Designing a minibinder against a cyanovirin-N domain-containing protein

The target, from a Hypocreomycetidae fungus, is modelled with this sequence: MRFVITLLPFILPVLASDHKACDCQINDGNGWKYDWQLTFNVCADNYEKTAEYDNGAGRCIANPHVRLDGNRFYGNCKNLAQKGWYPVVNGAVDTTQPKIYAKQGGSGCYN

The starting design is an 88-residue minibinder: MKELKERLKKVFSKFPEVKVKVEDEENAPFGLVLTVELKEPDGSERPYFFTANKEGKGLKLFEAFLRENGLDELADEVKKVREEVEKQ

Structure prediction before any mutation:
Amino acid sequence: MRFVITLLPFILPVLASDHKACDCQINDGNGWKYDWQLTFNVCADNYEKTAEYDNGAGRCIANPHVRLDGNRFYGNCKNLAQKGWYPVVNGAVDTTQPKIYAKQGGSGCYN
Amino acid sequence: MKELKERLKKVFSKFPEVKVKVEDEENAPFGLVLTVELKEPDGSERPYFFTANKEGKGLKLFEAFLRENGLDELADEVKKVREEVEKQ
Repeated sequence: MRFVITLLPFILPVLASDHKACDCQINDGNGWKYDWQLTFNVCADNYEKTAEYDNGAGRCIANPHVRLDGNRFYGNCKNLAQKGWYPVVNGAVDTTQPKIYAKQGGSGCYN
Repeated sequence: MKELKERLKKVFSKFPEVKVKVEDEENAPFGLVLTVELKEPDGSERPYFFTANKEGKGLKLFEAFLRENGLDELADEVKKVREEVEKQ
């Protein structure tokens, strides 16, 4: 069975705001770029009991039976990018280091 | 990591019609970021990001996404690279 998937790009996901996983992105004027440390910080700061950052996927992945609100995740990435986030050292946010800043923050989500 | 990156670049060069690339990601636990740009239902183009480490972890998600979006031949070539790396 080839292609039924290509014939169904409109399975009405356009209204869905809930997702299995999301990442953060930054834009310094040269286009959107994935940022793993921003994603880690957002996941740890906002989703401690509802999601985990997966080192292999580089995404904040919702726990079983949990969904991530895409608009809220976007706002979390945007806010933290502008306020500044901390480097990740040994699997944890390291607040002893200088903050990192970006011109713009955003997100992408995946099902 | 350089070997996996170069193998993936060679694969991507076979699909010039697909907006896909691989780049190093400094200081990350994985090492590579894969980007594919797709046209959204509203007509806009949007980048999607995937990660991989030197053992090829992460490539299965990229392959699945490619297949979901009708890029089966590219996904097959990525799978071949992943399977070679997994033997090491």

The site comprises target W36 in a helix, a loop stretch from W32 to D35, another from N55 to A57, and the strand residues D23, Q25, Y53, G58, R59, G108, C109 and Y110. The binder meets it mainly with a loop spanning E25 to F30 and with its third strand, from Y48 to T51. All structures and outcomes here are model predictions, untested by experiment.

Each step mutates the binder and is compared with the reference, the best design so far.

What happens when P47D and Y48D put neighbouring aspartates in the third strand?

Prediction: The pair is expected to reduce affinity greatly. In the reference, binder Y48 rests against target Y110 and P47 only grazes target W32, but the variant cannot be placed with confidence. Aspartate is short, charged and poorly suited to strands, which may matter, though neither mutation is isolated.

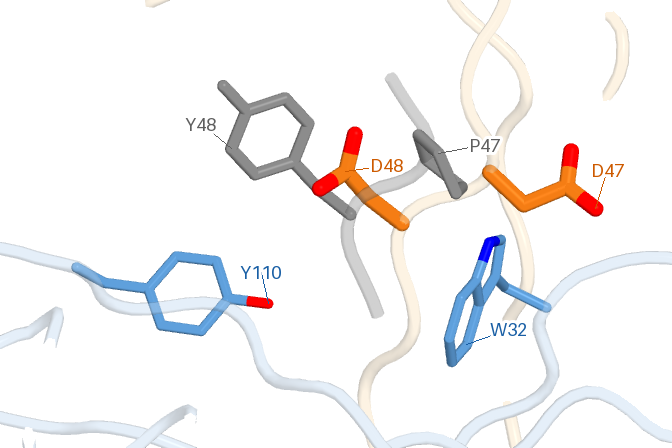
P47D and Y48D near target W32 and Y110, with old side chains gray, new ones orange and target residues blue. Each close-up shows one of several predicted models, with close polar atoms joined by dashes; the description keeps to bonds found in a majority of the models.

What if Y48R gives the same tyrosine position a long, positive side chain?

Prediction: It is predicted to be tolerated, with about the same standing. The arginine still lies against target Y110, and binder R46 gains a hydrogen bond to the backbone of target S107. Arginine's long stem and flat tip can plausibly cover a ring much as tyrosine does.

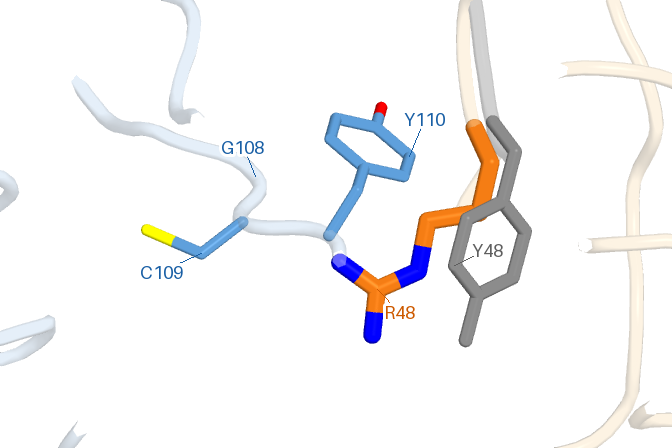
Y48R beside target G108, C109 and Y110.

How does P41A, in a binder loop, fare?

Prediction: The score is essentially unchanged. Neither proline nor alanine keeps steady contact with the target, and the loop appears not to need proline's rigidity. The starting design remains the reference.

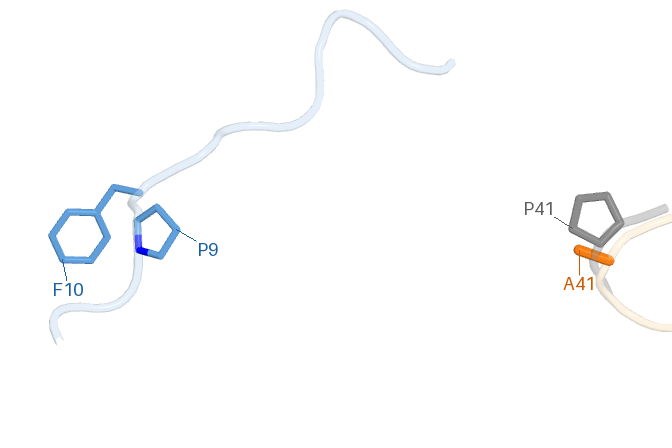
P41A with target P9 and F10.

What about Y48N and F49L together, in the third strand?

Prediction: This variant is predicted to bind far worse, and its placement becomes uncertain. Besides the contact of binder Y48 with target Y110, much is at stake: binder F49 packs against target Q25, K33 and Y34, while its backbone hydrogen-bonds to target R59 and Y110. Either mutation could be responsible.

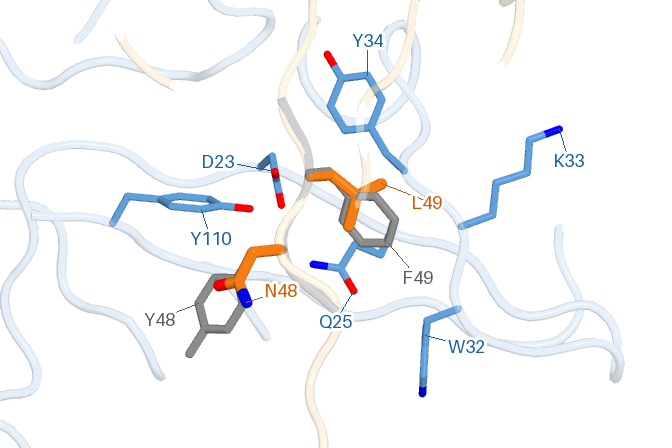
Y48N and F49L, laid onto the earlier design's pose, near target Q25, K33, Y34 and Y110.

And F49L on its own?

Prediction: It is predicted to be severely damaging, again leaving no reliable binding arrangement. This mutation is therefore enough for a large loss. Leucine is hydrophobic too, so the surface formed by target Q25, K33 and Y34 probably needs phenylalanine's broad, flat ring.

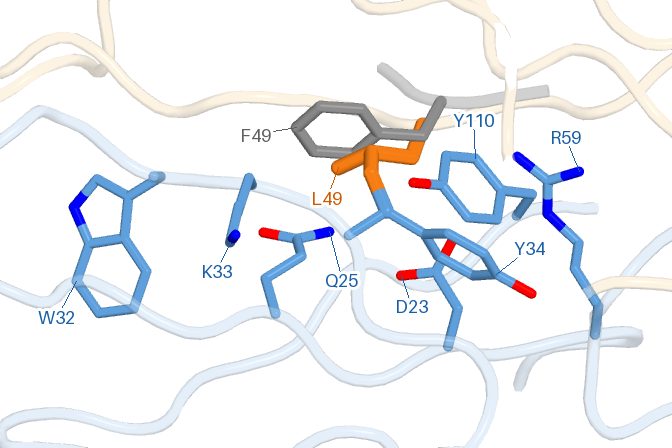
F49L among target Q25, K33, Y34, R59 and Y110.

What comes of pairing F49I with the loop mutation E25D?

Prediction: The combination is far inferior by the score, and the model cannot settle on a pose. Aspartate shortens binder E25, which lay against target W36, and isoleucine removes the ring at 49. That fits a need for the ring, although E25D may contribute.

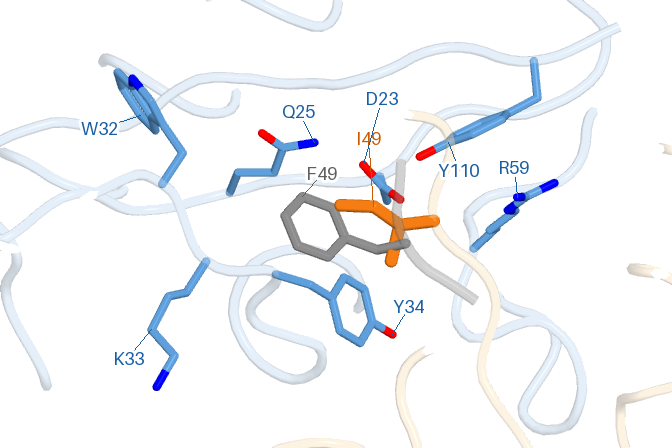
F49I among target Q25, K33, Y34, R59 and Y110.

Suppose F49L is accompanied by P47M?

Prediction: The pair is predicted to weaken binding sharply, with no dependable placement. Methionine offers a flexible hydrophobic chain where binder P47 brushed target W32, but it does not make up for F49L. Its own effect remains unknown.

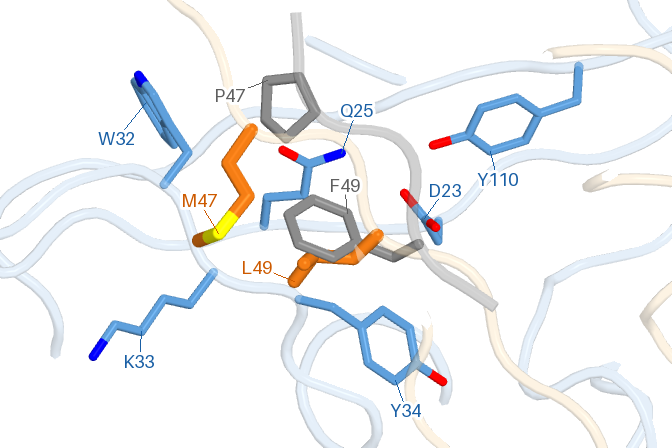
P47M and F49L near target Q25, W32, K33 and Y34.

What does N27W do in the binder's loop?

Prediction: It is expected to reduce affinity. Binder N27 makes only glancing contact with target W36, and with tryptophan there the complex is no longer confidently modelled. So slight a contact explains little, but a bulky, rigid ring may disturb the loop.

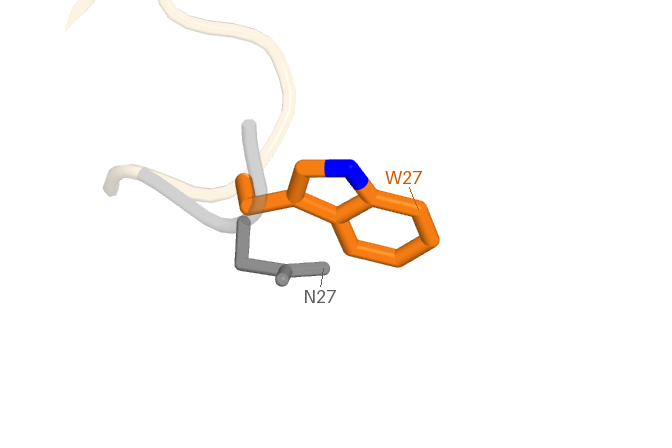
N27W, with no target residue close enough to be drawn.

How does the design respond to A28L, one position along?

Prediction: It is predicted to bind worse. Binder A28 sits against target W36, whereas the leucine variant has no trustworthy pose. There may be room for only a small side chain beside that tryptophan.

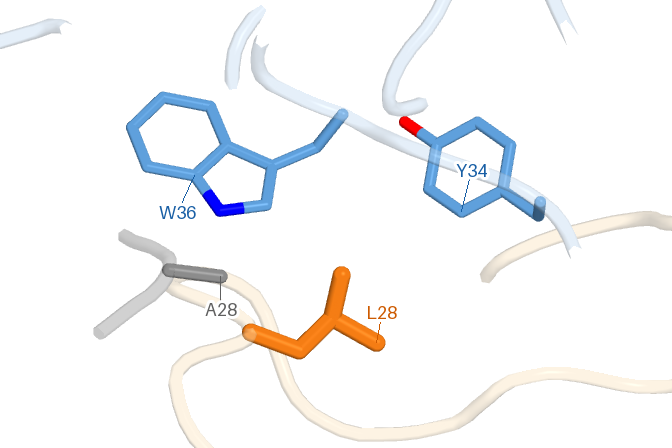
A28L beside target Y34 and W36.

What is the effect of adding a hydroxyl to this loop with F30Y?

Prediction: The mutation is predicted to be damaging, and confidence in the pose is lost. Binder F30 nestles against target Y34, W36 and G58. A hydroxyl could crowd this space or be buried without a hydrogen-bond partner.

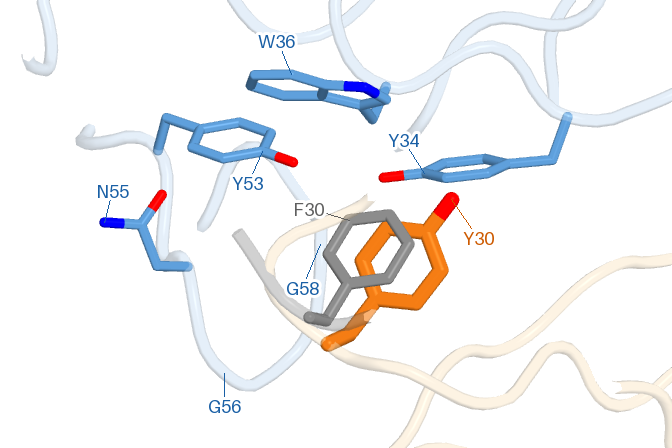
F30Y among target Y34, W36, Y53, N55, G56 and G58.

What follows from enlarging a third-strand ring with F50W?

Prediction: The variant is inferior by the score. Binder F50 lies against target R59 and Y110, but the tryptophan version is not placed convincingly. The larger ring may fit poorly beside those side chains.

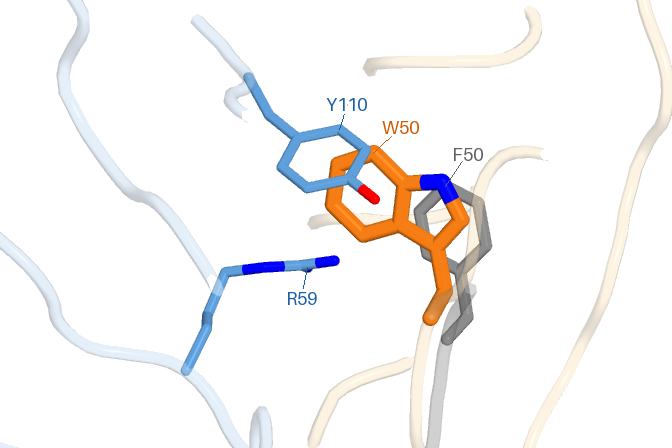
F50W beside target R59 and Y110.

Back in the loop, what does N27M bring?

Prediction: It is predicted to be tolerated, with no clear gain, so the reference stays. Like asparagine, methionine only skims target W36. Its flexibility may let it avoid whatever trouble tryptophan causes here.

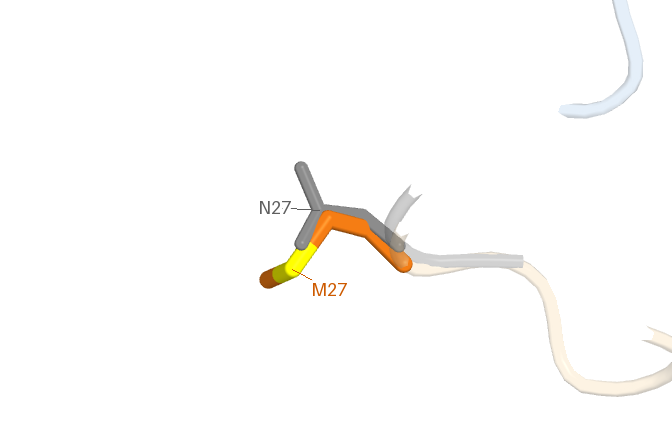
N27M, with no target residue near enough to be drawn.

How about S13E, in the first helix, together with A28S?

Prediction: The pair is predicted to be advantageous and becomes the reference. Binder position 13 has no steady target contact before or after, and S28 rests on target W36 as alanine did. Serine keeps that position small, and glutamate generally suits helices better than serine, but the contacts do not explain the gain and neither mutation can claim it alone.

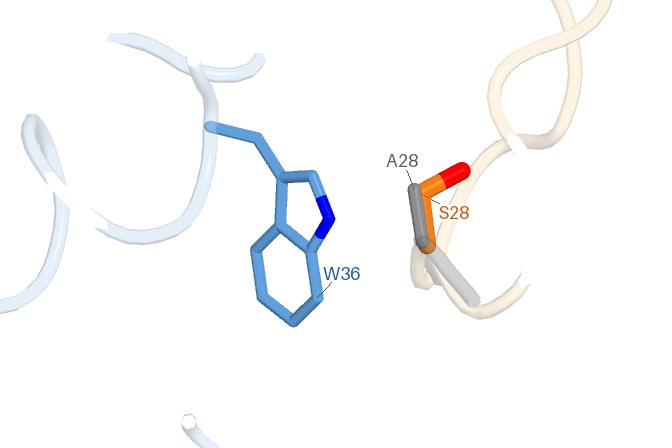
A28S beside target W36.

On this background, what does the loop mutation E55S do?

Prediction: It is predicted to strengthen binding and is carried forward. Neither side chain at binder position 55 keeps contact with the target. Elsewhere, binder K57 gains a salt bridge with target D54, while binder T51 loses its hydrogen bond to the backbone of target A57. The benefit seems indirect, perhaps because removing a nearby negative charge frees the lysine.

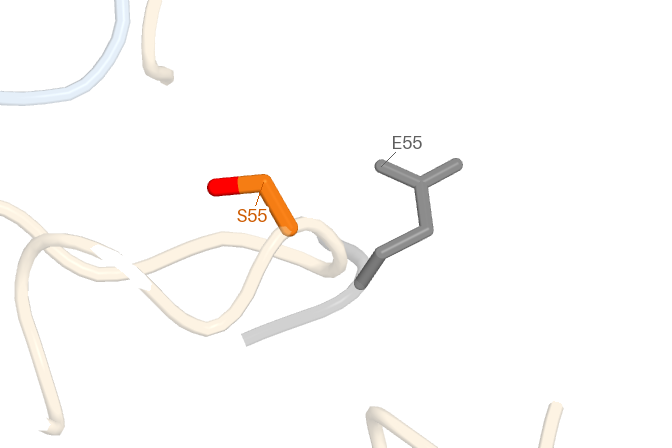
E55S, with the old binder laid onto the new pose and no target residue close enough to be drawn.

What if L61D then places a charge in the second helix?

Prediction: The design is predicted to bind better, and this mutation joins the reference. Binder L61 lightly touched target A57 and R59, while aspartate makes no lasting contact. Binder T51 regains its hydrogen bond to the backbone of target A57, and the salt bridge from binder K57 to target D54 disappears. Removing leucine may let the strand sit better. That exchange reverses the previous one, yet both steps help, so it cannot by itself explain both gains.

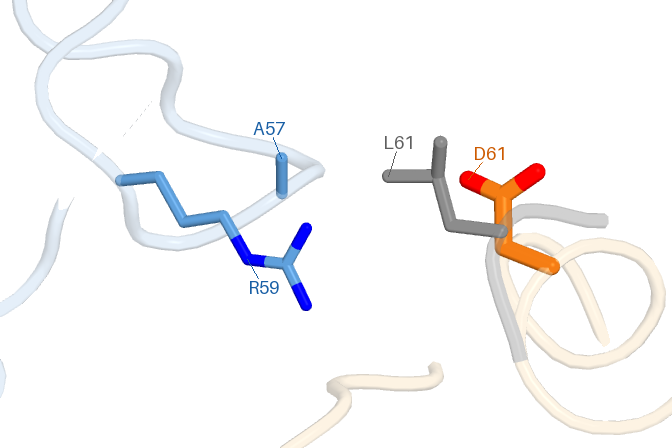
L61D near target A57 and R59.

What happens when S28T in the loop is combined with P47E in the third strand?

Prediction: The pair is expected to reduce affinity substantially and is not kept. Binder T28 still meets target W36 and E47 still grazes target W32, but the pose shifts and binder F30 loses contact with target G58. New hydrogen bonds from binder N53 to the backbones of target N55 and G56 do not compensate, nor does the restored salt bridge from binder K57 to target D54. Threonine's extra methyl may crowd the loop, though P47E could equally be the cause.

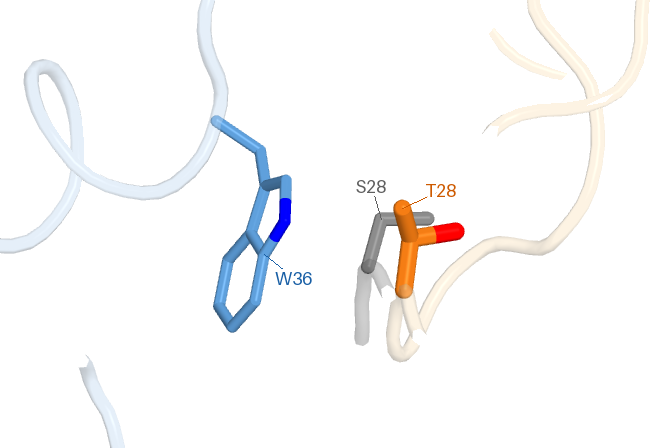
S28T beside target W36, with the old binder laid onto the new pose.

The best design carries S13E, A28S, E55S and L61D, and is far superior to the start by the score: MKELKERLKKVFEKFPEVKVKVEDEENSPFGLVLTVELKEPDGSERPYFFTANKSGKGLKDFEAFLRENGLDELADEVKKVREEVEKQ

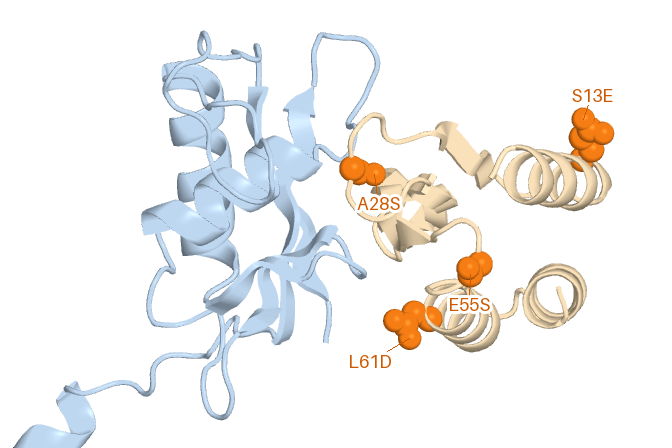
The whole final complex, with the target pale blue, the binder pale orange and side chains that differ from the start as orange spheres.

What, then, does this target want from a binder? In the final, confidently modelled interface, binder E25, S28, P29 and F30 gather around target W36, with hydrogen bonds to it from E25 and the backbone of E26. Binder E25, F30, V33 and F49 cover target Y34. Along the third strand, Y48 and F50 lean on target Y110, the backbone of F49 bonds to target R59 and Y110, and T51 bonds to the backbones of target G56 and A57.

The predictions favor phenylalanine at binder positions 30 and 50 and, above all, at 49. They favor a small residue at 28, accept tyrosine or arginine at 48, and allow asparagine or methionine at 27. They argue against aliphatic replacements at 49, added bulk at 28, 30 or 50, and tryptophan at 27. Short polar residues at 48 and replacements for P47 appear only in unfavorable pairs, so they call for caution. The gains that can be assigned to individual mutations, serine at 55 and aspartate at 61, lie outside the main contacts, so the predictions favor preserving the aromatic centre while adjusting its surroundings.